Substitutions in a minibinder against a bacterial peroxiredoxin

The target was a Pseudomonadota peroxiredoxin, possibly a single domain of it: MDLLMIVSTPKAEPIALGLAGAAGRSGVEWGVFFTNDGVKALASADLVAALSSATISIACQDSWQHHMGEVRCPVELGSQTNNSLAVADAAKIVSL

The starting design was an 81-residue minibinder: SDDKIRRVRFQVGGETFDITVKKKDKKIYIKVSSPDSDLSADVIVAIIELLIYISENRSSDEIAKFLKEQLPPPVTLEVDD

The site comprised a target strand (K92 to L96), the residues just before it (V87 to A91) and a helical face (K11 to A22). The binder's third strand paired with the target strand, while its first helix lay against the helical face. All structures and outcomes here came from computation, not from experiments. Each mutant was compared with the working design, meaning the best so far, and substitutions always refer to the binder.

I28Y+D36E+I48H+I52Y ranked lower than the start. Y28 preserved the backbone pairing with target A91 and I93, and loop residue E36 gained a salt bridge and a hydrogen bond to target K11. In the helix, H48 shifted from target I15 and G18 to L19 and A22, while Y52 lost its light contact. Poorer hydrophobic packing may have outweighed the new salt bridge.

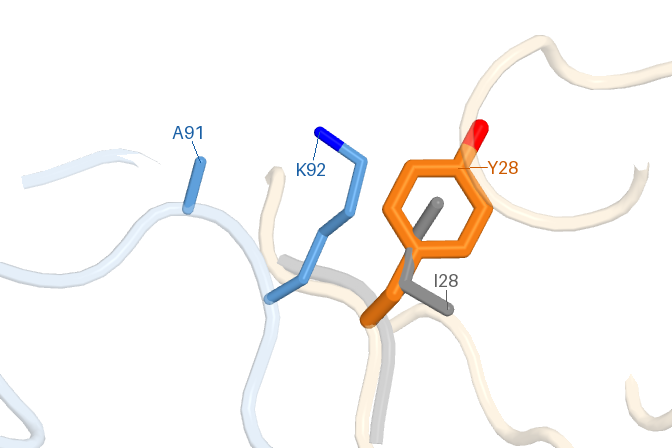
I28Y near target A91 and K92, with the old side chain gray, the new one orange and target residues blue. Only one of the repeated predictions is pictured each time, with dashes for its possible hydrogen bonds; the text goes by what most predictions agree on, which may be fewer bonds.

K26F+I30N+D38K+I44E was predicted to bind far worse, with no reliable placement on the target. Binder K26 had only grazed target A91, but I30 had rested on V94, I44 on P14, and D38 had paired with K11. Two lost hydrophobic side chains and a positive charge facing a lysine were all plausible causes.

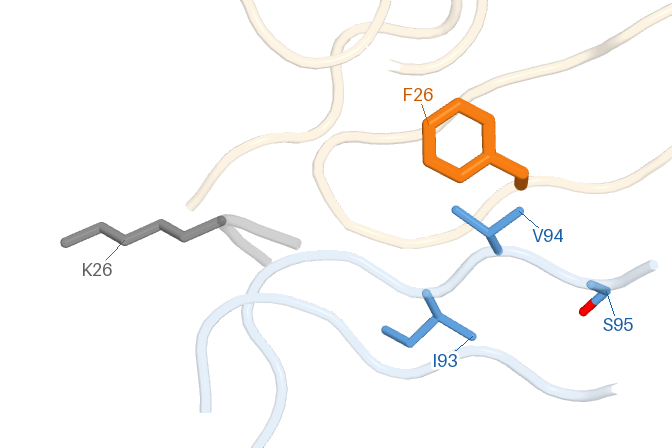
K26F, overlaid on the earlier pose, with target I93, V94 and S95.

K27L+S55E also ranked far lower and gave no trustworthy complex. Binder K27, on the pairing strand, had hydrogen-bonded to the backbone of target V87, A88 and A90. Lysine's amine suits the exposed carbonyls at a helix end, and leucine has no equivalent. Helix residue S55 had touched target K92, so its replacement may have contributed.

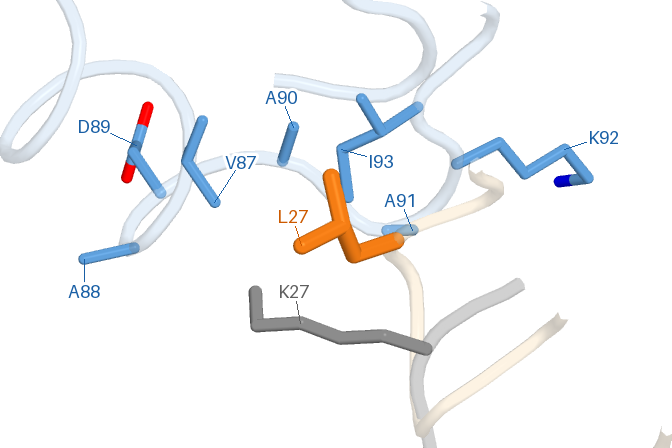
K27L, overlaid on the earlier pose, with target V87 through I93.

Y29Q+I30L+D36N underperformed badly in silico, leaving the binding mode uncertain. On the strand, Y29 had covered target I93 and I30 had met V94, whereas loop residue D36 had hardly reached K11. Leucine is hydrophobic but lacks the beta branching that favors strands, which could have mattered.

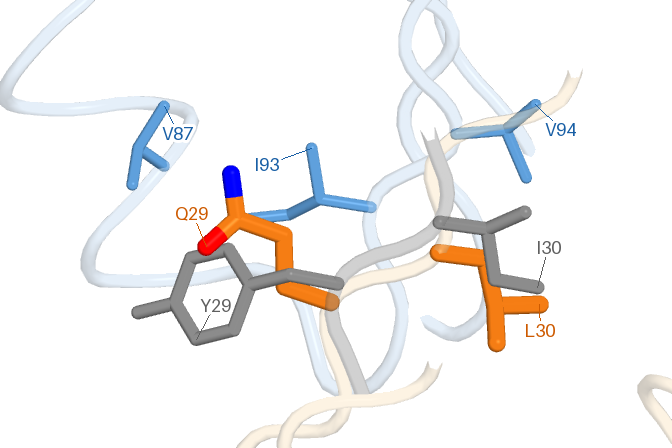
I30L and Y29Q with target V87, I93 and V94.

With K27M+I30H+S55W, predicted binding was far worse and no dependable pose emerged. Methionine could not supply K27's side-chain hydrogen bonds, histidine put a polar ring where isoleucine had met target V94, and tryptophan added bulk beside target K92. Any of these might have been responsible.

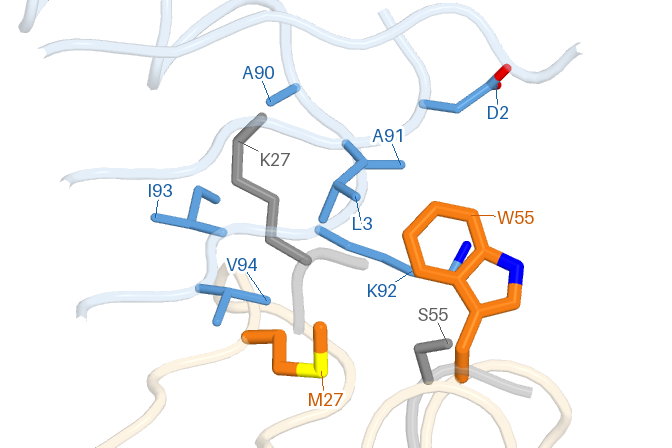
K27M and S55W, overlaid on the earlier pose, with target L3 and A90 through V94.

K27F+I28V+D38E ranked far lower, without a credible docked structure. Valine shortened the strand side chain beside target K92, and glutamate kept the charge that had paired with K11. Both were conservative, making the loss of binder K27's amine the likeliest cause.

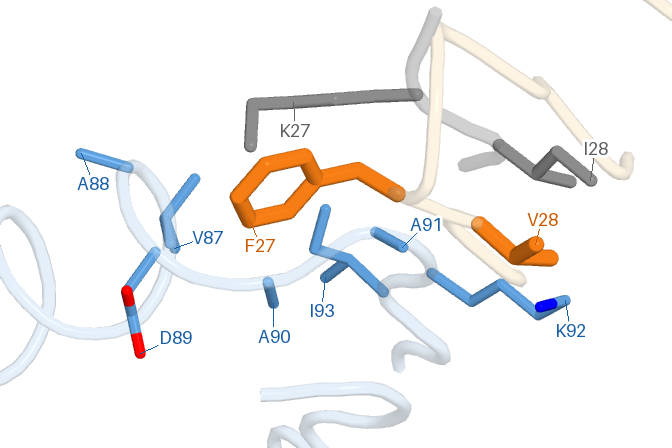
K27F and I28V, overlaid on the earlier pose, with target V87 through I93.

I47N+I48R was predicted to bind much worse and could not be placed with confidence. Both helix isoleucines had leaned on target I15, and I48 also on G18. That nonpolar surface probably offered little compensation for burying an amide and a charge.

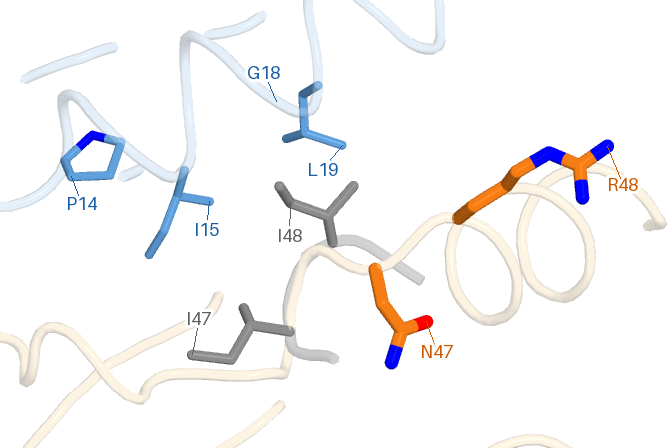
I48R and I47N, overlaid on the earlier pose, with target P14, I15, G18 and L19.

K27A+I28Y+V32A underperformed by a wide margin in silico, again with an unresolved pose. Y28 had maintained strand pairing in an earlier mutant, so suspicion fell on the alanines. One removed the hydrogen-bonding side chain of K27, and the other trimmed the valine that had rested on target L96.

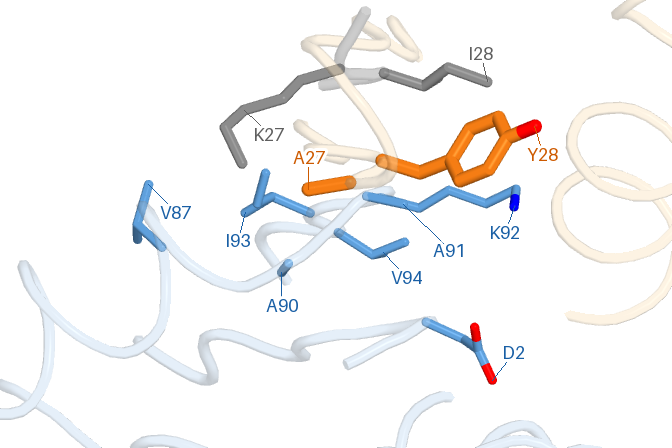
K27A and I28Y, overlaid on the earlier pose, with target V87 and A90 through V94.

K26W+I30R+I48L+I52H ranked far lower, and no convincing complex formed. Binder positions 26 and 52 had made only marginal contacts, and L48 kept the hydrophobic character facing target I15. Arginine at 30, putting a charge against target V94, looked the most disruptive.

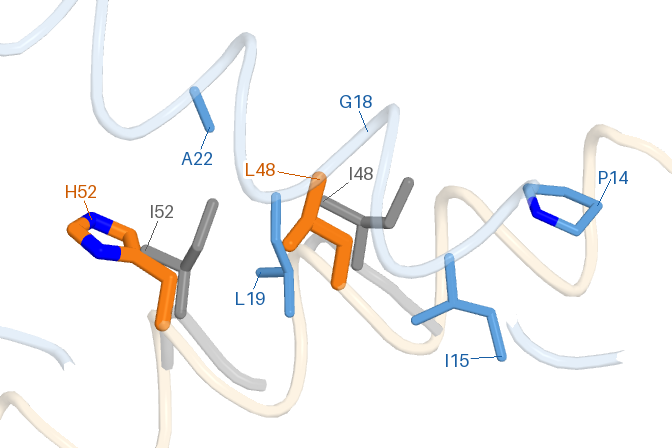
I48L and I52H, overlaid on the earlier pose, with target P14, I15, G18, L19 and A22.

I28L+P35I+I52L was predicted to bind better and became the working design. L28 retained the backbone pairing, though not the packing on target K92, and binder S55 traded its own packing on K92 for a hydrogen bond. Loop residue I35 now settled against target K11 and A12, and helix residue L52 against L19 and A22. Firmer contact at these two previously marginal positions was a plausible source of the gain.

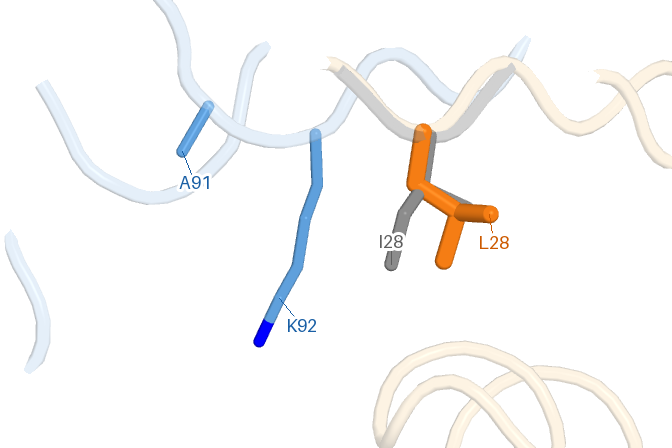
I28L with target A91 and K92.

K26Q+I30R+E56R ranked far below the new working design and yielded no reliable pose. Loop residues 26 and 56 had only brushed target A91 and K92. R56 might have repelled that lysine, but the repeated failure with R30 pointed again to the hydrophobic contact with target V94.

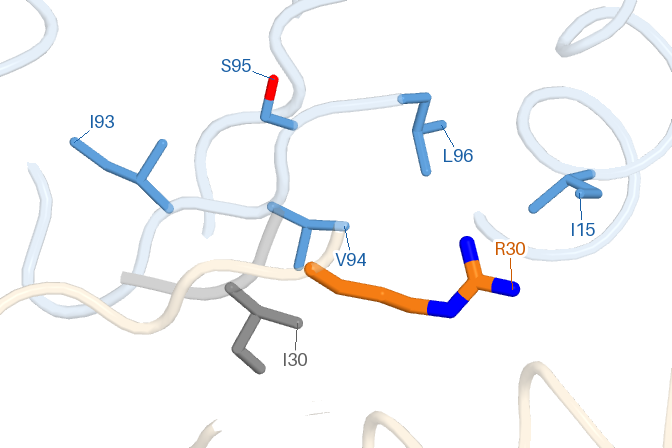
I30R with target I15 and I93 through L96.

For K27T+I35F+L52W+E56Q, predicted binding fell sharply and the placement was uncertain. Threonine was probably too short to reach the target backbone as K27 had. Aromatic rings also replaced the newly packed I35 and L52, possibly crowding target K11 and L19, and Q56 removed a charge near K92.

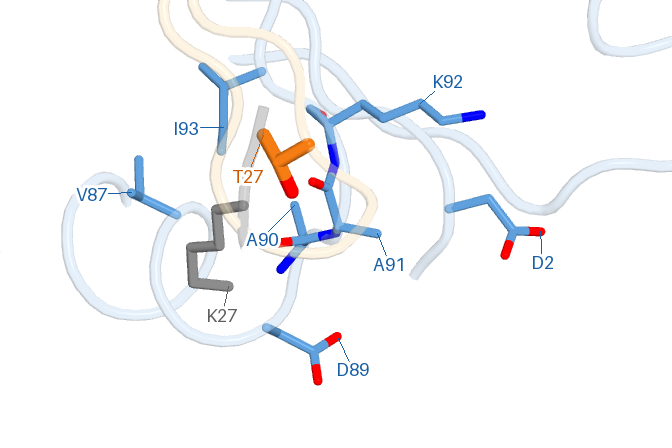
K27T, overlaid on the earlier pose, with target V87 and D89 through I93.

Y29K+I48V ranked about the same and was not carried forward. K29 still lay on target I93, presumably through its aliphatic stem, and V48 still met I15 and G18, although binder K27 lost its packing on I93. Both positions apparently tolerated some change while nonpolar contact remained.

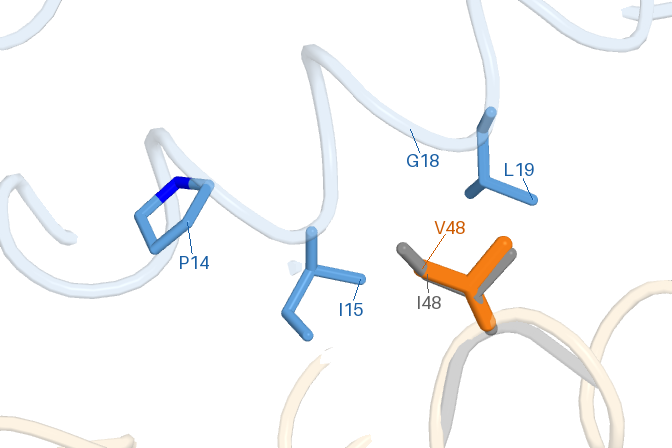
I48V with target P14, I15, G18 and L19.

K26R+L28R+D38M was predicted to bind far worse. R26 still only grazed target A91, R28 maintained the backbone pairing, and binder S55 regained packing on K92. M38, however, lost the salt bridge to target K11. That loss, perhaps with repulsion between R28 and target K92, may have accounted for the drop.

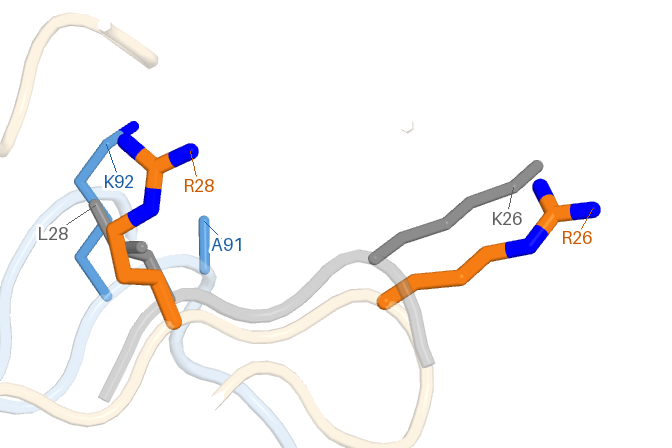
L28R and K26R with target A91 and K92.

Y29F+V79I outperformed the working design in silico and replaced it. Without the hydroxyl, the ring at 29 contacted target V87 as well as I93, a nonpolar pair suited to phenylalanine. I79, on the fourth strand, made no steady contact with the target, though an effect through the binder's fold remained possible.

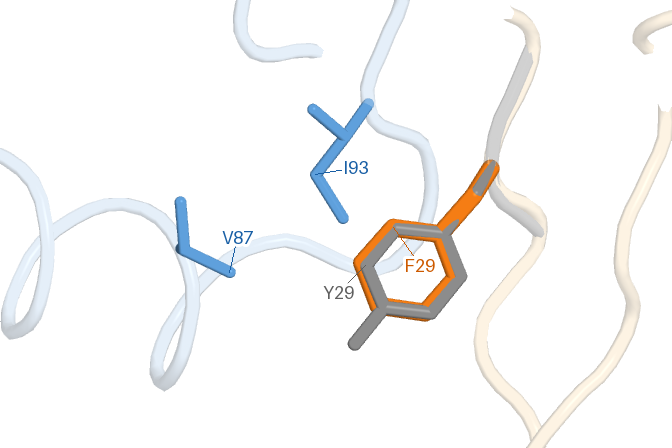
Y29F with target V87 and I93.

S37D+E49T+P72G+L77A ranked higher still and was adopted. D37 took over the salt bridge to target K11 from D38, and I35 gained a backbone hydrogen bond to K11 while leaving A12. The helix contacts shifted too: A41 replaced I44 on target P14, V45 met I15, and T49 lightly touched L19 and A22. G72 and A77 made no steady target contact. The new grip on K11 may have helped, but no substitution was tested alone.

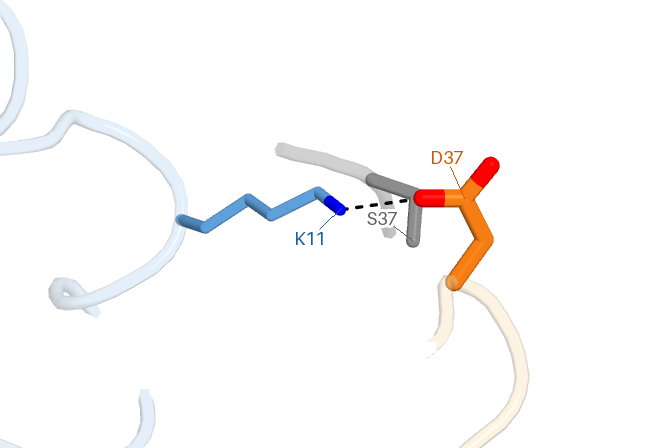
S37D with target K11.

F29Y+K31Q+D37W+I44F underperformed heavily in silico. Q31 and F44 kept their contacts with target S95 and I15, and binder L52 gained one with V94. But Y29 no longer reached target V87, W37 gave up the K11 salt bridge, and I35 lost its hydrogen bond. Undoing these recently gained contacts probably contributed.

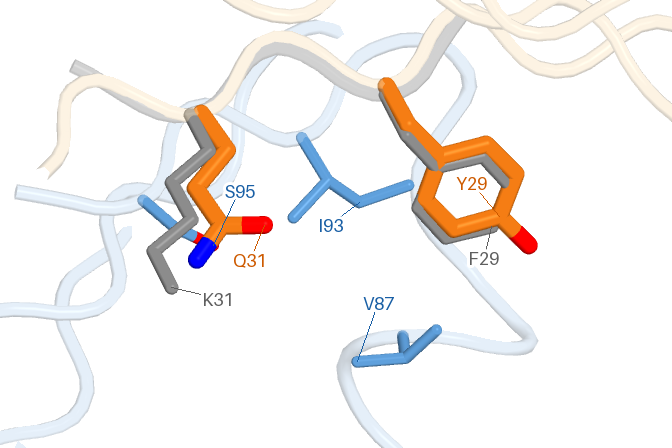
F29Y and K31Q with target V87, I93 and S95.

The best design overall carried I28L+Y29F+P35I+S37D+E49T+I52L+P72G+L77A+V79I. It was predicted to bind far better than the start, with a confidently modelled interface: SDDKIRRVRFQVGGETFDITVKKKDKKLFIKVSSIDDDLSADVIVAIITLLLYISENRSSDEIAKFLKEQLGPPVTAEIDD

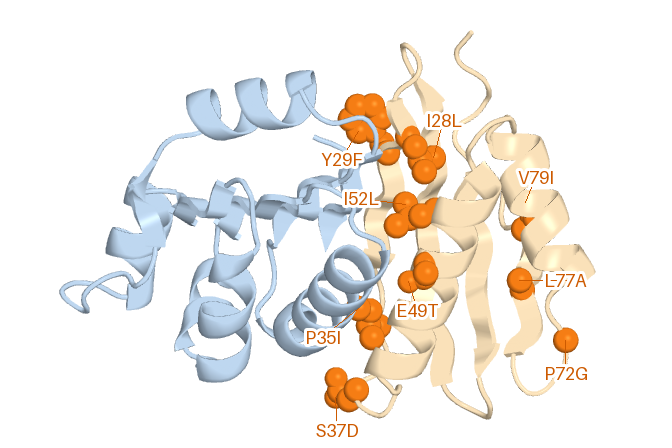
The final complex, with the target pale blue, the binder pale orange and side chains changed from the start as orange spheres.

The predictions favored a binder strand paired through the backbone at 28, 30 and 32 with target A91, I93 and S95. Its preferred side chains were lysine at 27 for the backbone of target V87, A88 and A90, phenylalanine at 29 for V87 and I93, isoleucine at 30 for V94, and valine at 32 for L96. Every mutant replacing K27 or I30 ranked far lower, although each carried other substitutions too.

On the helix, the predictions favored small or aliphatic residues: in the final model A41, I44, V45 and I48 covered target P14, I15, G18, L19 and V94. The target's lysines suited acidic partners, with binder D37 at K11 and E56 at K92, supported by backbone hydrogen bonds from I35 and L52. The changes to avoid, as far as these combined substitutions showed, were polar or charged groups on the hydrophobic helix face, large rings at 52, and leaving target K11 without an acidic partner.